User: The target is Spx, a regulatory protein from Streptococcus, and I have a 90-residue minibinder for it.

Target: MIDLYLSKNNHRNQLLLEFFQNYGIEVSCHSISEMTRDKLIEMMSYSSDCFEFLSPNLLRFKNRDNLRLTDFIEMILKNPELTIRLPLAVSNKRVYPNLNFEEARALLPRDTKQLIYMEQTHYLSS

Starting binder: SRRRLRRILAAAPHRILALLLAVPADEKPASEEEIYEVVRRVNERLRRVAGDPEGAVRGIMREAERALRRGVRELIWQITLPVYRYWKSL

Co-folded model of the target and the binder:
Amino acid sequence: MIDLYLSKNNHRNQLLLEFFQNYGIEVSCHSISEMTRDKLIEMMSYSSDCFEFLSPNLLRFKNRDNLRLTDFIEMILKNPELTIRLPLAVSNKRVYPNLNFEEARALLPRDTKQLIYMEQTHYLSS
Amino acid sequence: SRRRLRRILAAAPHRILALLLAVPADEKPASEEEIYEVVRRVNERLRRVAGDPEGAVRGIMREAERALRRGVRELIWQITLPVYRYWKSL
Repeated sequence: MIDLYLSKNNHRNQLLLEFFQNYGIEVSCHSISEMTRDKLIEMMSYSSDCFEFLSPNLLRFKNRDNLRLTDFIEMILKNPELTIRLPLAVSNKRVYPNLNFEEARALLPRDTKQLIYMEQTHYLSS
Repeated sequence: SRRRLRRILAAAPHRILALLLAVPADEKPASEEEIYEVVRRVNERLRRVAGDPEGAVRGIMREAERALRRGVRELIWQITLPVYRYWKSL
């Protein structure tokens, strides 16, 4: 199961969803306006550098001495479409910002890839 | 060596931030004094990290676990920042 936060590019969103559907991956789609404080905390807990899923414009805050967690979260959530790198996937305790098709392949579990291959080769050998 | 130190320290922010999930949603605030003191103690351990990286990380993890038991997400976050900055400076 993948939580997918969609960008404003509807065509690219559709291509990503079709890719996951073709591999039988269940996807829960969200508008970025649905982003919550609790989901951000979850995402931060998965990463050694939470700035990696944020817009490069926010990198100036990496070395700010007194950056409070609550201020940081409020800043992100004020305009999350501008602060979060979209489309963004969360799956298996990992965060995949600015998801492209090469990275979408990396989201496929090894077992899922193997099962798809086995189903394809089973039809050929039977 | 520098490679081993980088590997040990690269894992530490992830280990600390994972504790954020264990804090209840209605977490307690932290005072400026608490933040200053915990950051000071973490920096003291980081100054000695090259000589004993595992010992320094264990001490930093104990600070994070103490913050968790007190239910203070802000302190867990503030413990992470100096570790992240030190690791990035390598």

What is the site like?

Reply: It combines helical target residues, including R37, I41, M44, S45, L69 and F72, with loops around S48 to F51 and L67 to R68. It offers hydrophobic side chains, backbone hydrogen-bonding groups and several charges. Every structure and binding outcome here is computed, with nothing measured.

User: Call the best design so far the template. Binder R73, in helix 4, rests against target I41, near the like-charged target R37. Is R73F predicted to weaken binding?

Reply: Yes, it is. No reliable pose emerges, so the cause is uncertain. Arginine's flexible, polar side chain may suit this spot despite the neighbouring positive charge.

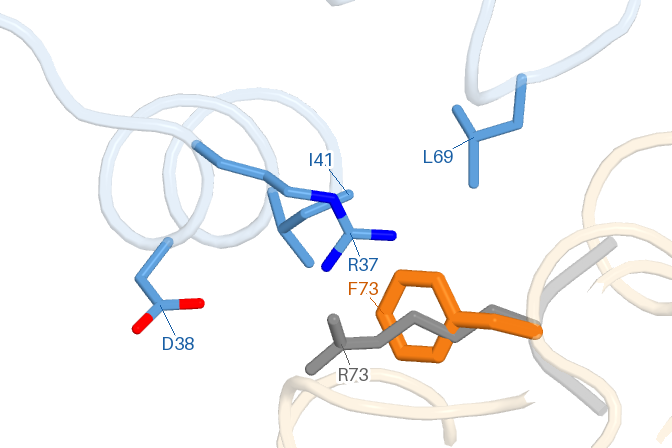
R73F laid onto the template's pose, with the old side chain gray, the new one orange, and target R37, D38, I41 and L69 blue. These views use one predicted model apiece and draw its polar contacts as dashes; a bond that most other predictions lack is treated as absent in the text.

User: Binder R85, also in helix 4, touches target N63 and hydrogen-bonds to the target's R64 backbone. How does R85K affect the favourability of binding?

Reply: It is predicted to stay about the same, so the template keeps arginine. Lysine forms a salt bridge with target D65, which may compensate for the contacts it gives up.

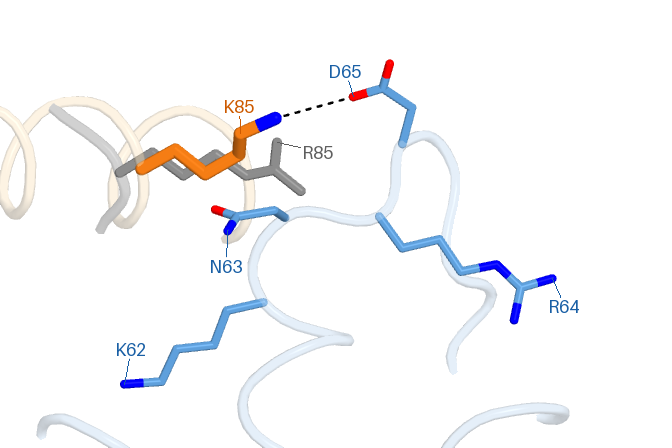
R85K beside target K62, N63, R64 and D65.

User: In helix 1, binder L21 lies against target E42 and S45. Where does the L21Q variant land relative to the template?

Reply: Below it in predicted binding, with no dependable pose. Glutamine might seem suited to those polar neighbours, but burying its amide without a well-placed partner could be costly.

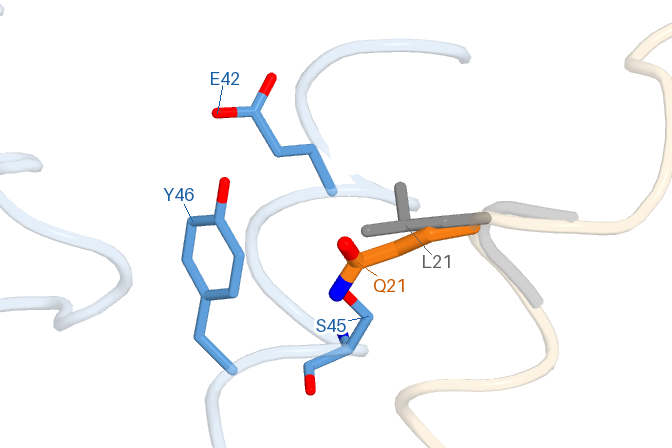
L21Q overlaid on the template's pose, with target E42, S45 and Y46.

User: Binder A10, in helix 1, only grazes target S48. Will A10T let the binder engage more strongly?

Reply: Yes, more strongly in the prediction, and this variant becomes the template. Threonine still only grazes S48. Elsewhere, binder R73 reaches target L69, binder Y84 hydrogen-bonds to the target's S48 backbone, and binder K88 meets target N63. The benefit seems indirect, perhaps from a small change in how the helices sit.

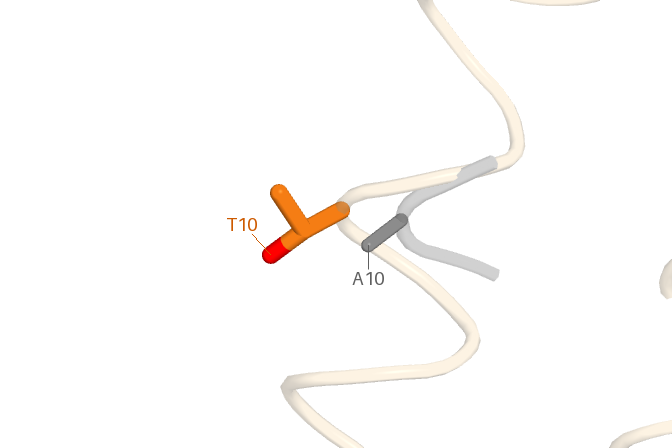
A10T, with no target residue near enough to draw.

User: Besides that bond to S48, binder Y84 in helix 4 leans on target D49 and K62. Is it fair to say that Y84F outperforms the template?

Reply: No, it is predicted to underperform badly, and the binder cannot be placed with confidence. Phenylalanine lacks only the hydroxyl, which suggests that this group's hydrogen bonding matters in this template.

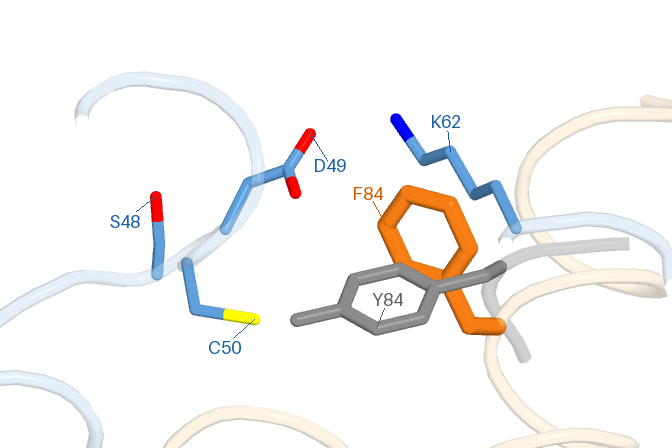
Y84F with target S48, D49, C50 and K62.

User: Is Y84N, putting a polar side chain among those same neighbours, likely to make the binder stickier?

Reply: No, it is expected to be far less sticky, again without a trustworthy pose. Asparagine can hydrogen-bond but is much shorter. Together, these variants suggest that the position needs both the ring's reach and its polar tip.

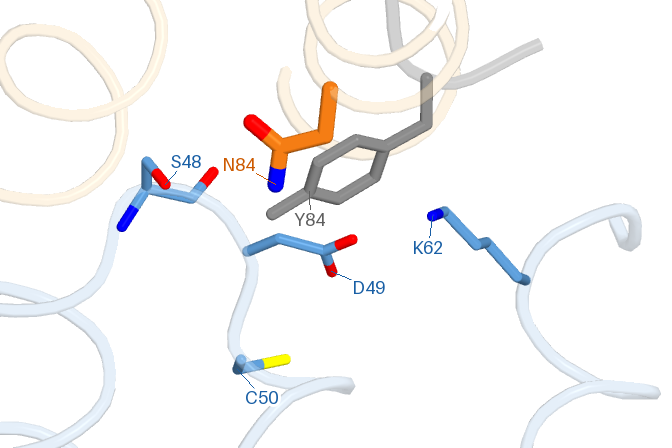
Y84N with target S48, D49, C50 and K62.

User: Binder Q78, in helix 4, hydrogen-bonds to the backbone of target L67. Does Q78M weaken binding?

Reply: Yes, predicted binding falls sharply, and the pose is unresolved. Methionine is similar in size but has no amide, so losing that bond is the likely cause.

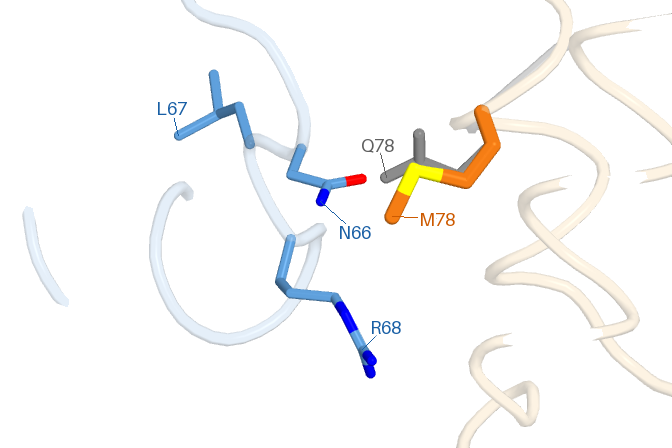
Q78M laid onto the template's pose, near target N66, L67 and R68.

User: Next door, binder W77 nestles among target M44, C50, F51, L69 and F72 and also bonds to the L67 backbone. What does W77V do to the favourability of binding?

Reply: It goes down steeply in the prediction, leaving no convincing pose. Valine is hydrophobic, but probably too small to fill this pocket, and it lacks the ring NH that lets tryptophan donate a hydrogen bond.

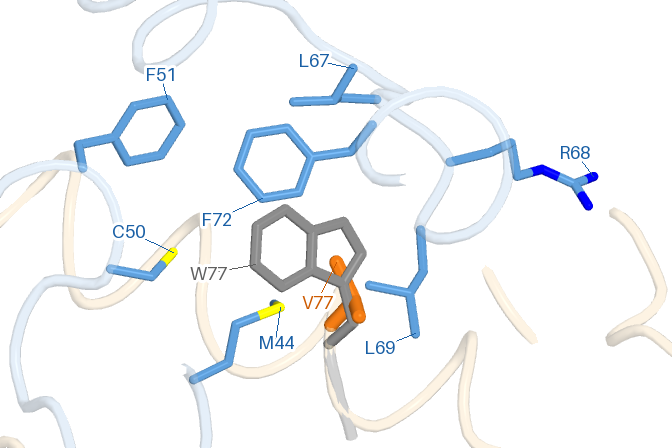
W77V overlaid on the template's pose, among target M44, C50, F51, L67, L69 and F72.

User: Binder T80, in helix 4, has no consistent contact with the target. Where does T80Y land against the template?

Reply: Far above it in predicted binding, so it joins A10T in the template. Tyrosine presses against target C50 and hydrogen-bonds to the backbone of target S48 and C50. It probably spans a gap that threonine cannot.

Binder H14 also gains contacts with target S45 and S47, and binder L17 with target M44. The gains apparently outweigh losing the links from binder Y84, R85 and K88 to target S48, D65 and N63, respectively.

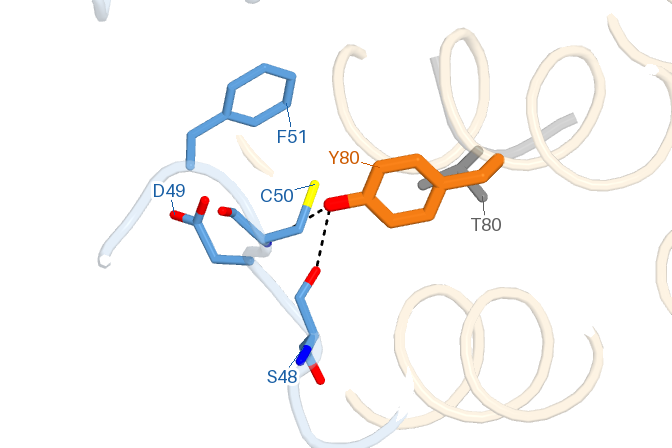
T80Y beside target S48, D49, C50 and F51.

User: Binder A18, in helix 1, just brushes target S45. Will A18G make the binder engage more strongly?

Reply: No, about as strongly in the model, so alanine stays. Glycine brushes S45 too, suggesting that the methyl group adds little.

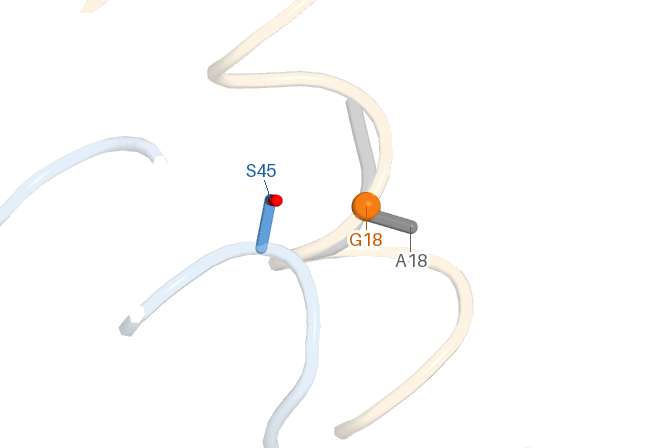
A18G near target S45.

User: Binder E74, in helix 4, lies along target R68 and L69 and hydrogen-bonds to the L69 backbone. Does E74H outperform the template?

Reply: No, its computed binding is far poorer, with no settled pose. Glutamate can accept a backbone hydrogen bond while complementing the positive R68. A mostly neutral histidine ring probably matches neither its geometry nor its charge.

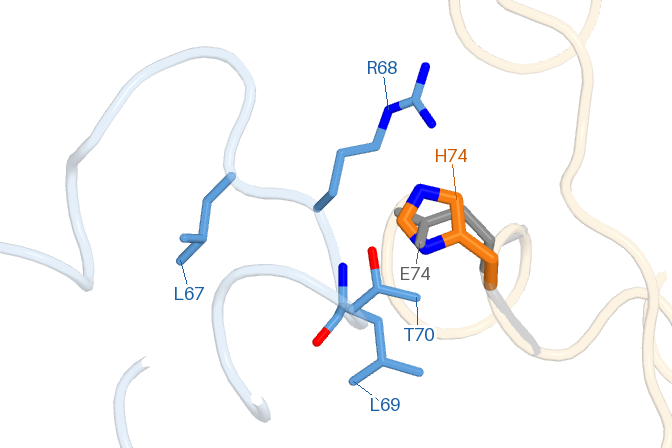
E74H laid onto the template's pose, with target L67, R68, L69 and T70.

User: Binder R73 now touches target I41 and L69, still close to target R37. Is R73L likely to make the binder stickier?

Reply: No, it is predicted to be much less sticky. Leucine scarcely reaches L69. Binder E32 loses its salt bridge to target R68, and binder H14 and L17 lose touch with target Y46 and C50, respectively. Arginine's reach may help seat the wider interface.

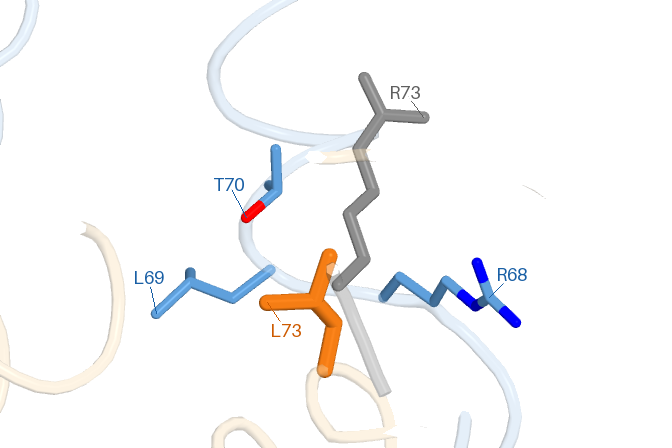
R73L with target R68, L69 and T70, the old binder laid onto the new pose.

User: Binder L20, in helix 1, sits against target M44. Does L20G weaken binding?

Reply: Yes, greatly, according to the prediction. Glycine makes no lasting target contact, binder H14 parts from target S47, and binder E74 stops packing against target L69. Removing leucine probably costs hydrophobic burial, and glycine may also loosen the helix.

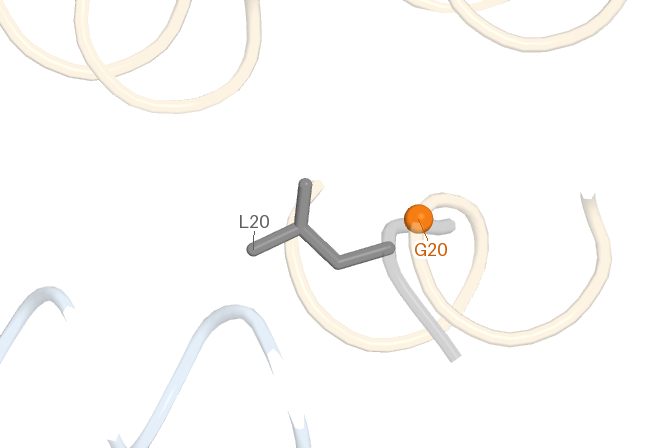
L20G, the old binder laid onto the new pose, with no target residue near enough to draw.

User: Binder P13, in helix 1, rests on target S48. How does P13H affect the favourability of binding?

Reply: Computed favourability drops a long way. Histidine still touches S48 and bonds to its backbone, while binder A30 and Y84 gain hydrogen bonds to target R68 and K62, respectively. However, binder H14 loses its hold on target S45, Y46 and S47. The larger ring may displace its neighbour, at a cost the new bonds cannot repay.

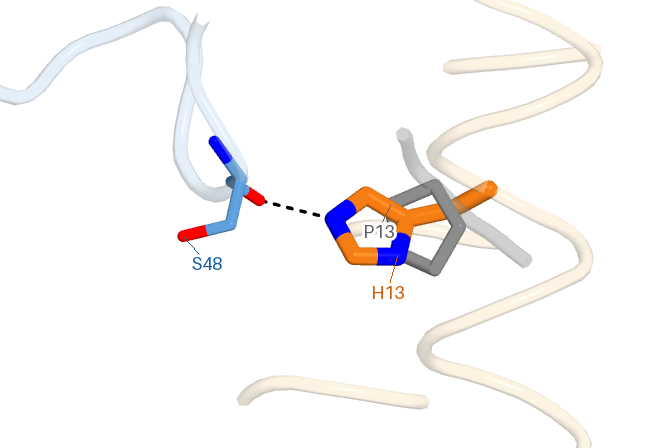
P13H beside target S48.

User: Binder Y80 touches target C50 and bonds to the target backbone at S48 and C50. Where does Y80Q land relative to the template?

Reply: Far below it in predicted binding, with no reliable placement. Glutamine and the original threonine can both hydrogen-bond, so polarity alone seems insufficient. Tyrosine's rigid ring probably supplies packing while holding its hydroxyl against the loop.

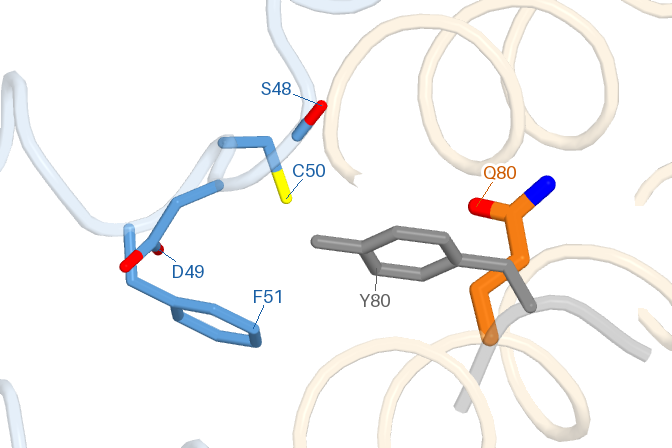
Y80Q overlaid on the template's pose, with target S48, D49, C50 and F51.

User: Back to binder L21, against target E42 and S45. Will L21A let the binder engage more strongly?

Reply: Yes, the model has it engaging more strongly, and L21A enters the template. Alanine only skims target I41 and S45, but binder H14 gains a backbone hydrogen bond to target S48, and binder L20 meets target L69. A small side chain may let helix 1 settle closer, which the bulkier glutamine would not allow.

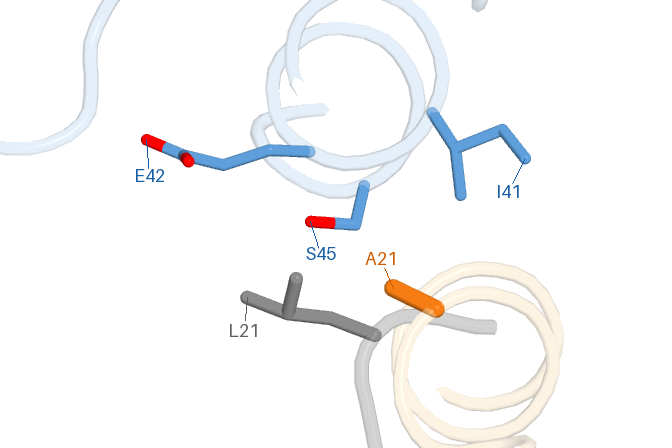
L21A near target I41, E42 and S45.

User: Binder P13 still rests on target S48. Would you say P13S outperforms the template?

Reply: No, predicted performance is on par, and proline stays. Serine keeps the S48 contact. Binder L17 and L81 pick up target S48 and F51, respectively, while binder H14 loses its contact with target Y46 and its backbone bond to S48. These shifts may cancel out, and the contrast with histidine suggests that compactness matters here.

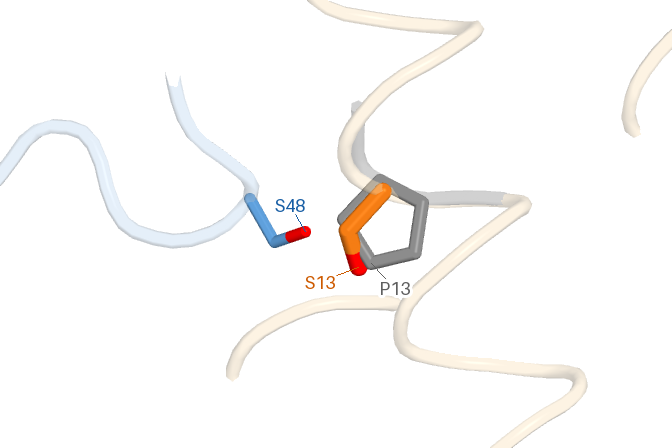
P13S beside target S48.

User: Binder R73 remains against target I41 and L69, near target R37. Is R73Y likely to make the binder stickier?

Reply: No, it is expected to be far less sticky. Tyrosine touches L69, but the binder shifts position. Binder T10 loses a backbone hydrogen bond to target S48, and binder H14 loses contacts with target S45 and S47. Like phenylalanine and leucine, tyrosine may lack the flexible reach and charged tip that suit this spot.

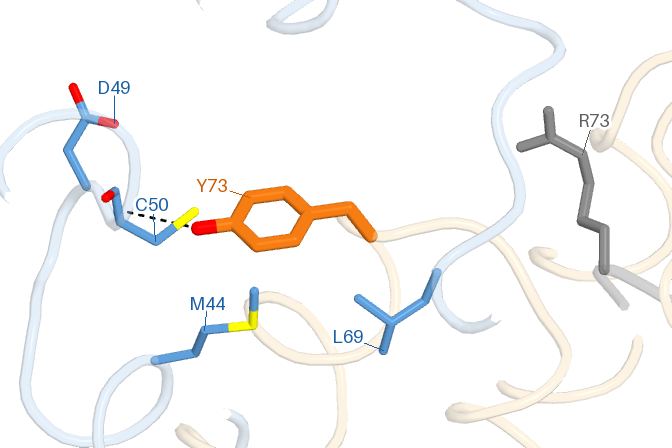
R73Y with target M44, D49, C50 and L69, the old binder laid onto the new pose.

User: Which design comes out best overall?

Reply: The variant carrying A10T, L21A and T80Y. It is predicted to bind far better than the start, and its interface is modelled with confidence.

Final binder: SRRRLRRILTAAPHRILALLAAVPADEKPASEEEIYEVVRRVNERLRRVAGDPEGAVRGIMREAERALRRGVRELIWQIYLPVYRYWKSL

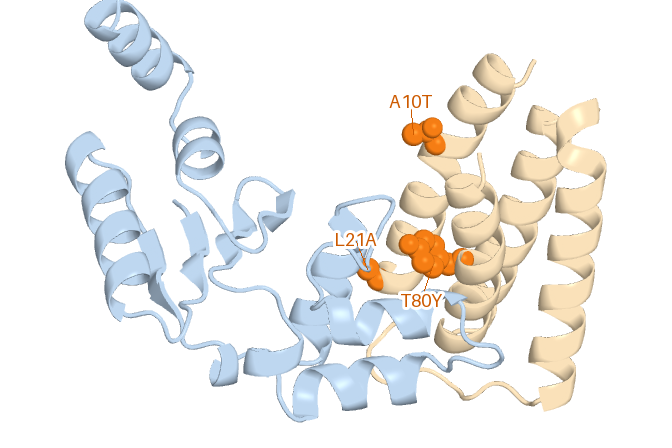
The whole final complex, with the target pale blue, the binder pale orange, and side chains that differ from the start as orange spheres.

User: So what does this target want from a binder?

Reply: The predictions favour a helix 4 that combines packing with hydrogen bonds to the target's backbone. Binder W77 fills the hydrophobic pocket, E74 and Q78 bond to target L69 and L67, and tyrosines at 80 and 84 engage the target loop from S48 to F51. Binder position 73 favours arginine despite the nearby like charge, while 85 accepts arginine or lysine. Salt bridges from binder E27, E32 and K88 to target R37, R68 and D49, respectively, surround this core, though no variant tests them directly.

On binder helix 1, the predictions favour threonine at 10, compact residues at 13 and 21, and leucine at 20, with H14 left room to meet the target. They argue against adding bulk at 13, stripping the side chain at 20, shrinking the aromatic residues at 77, 80 and 84, or giving up the polar groups that reach the target's backbone.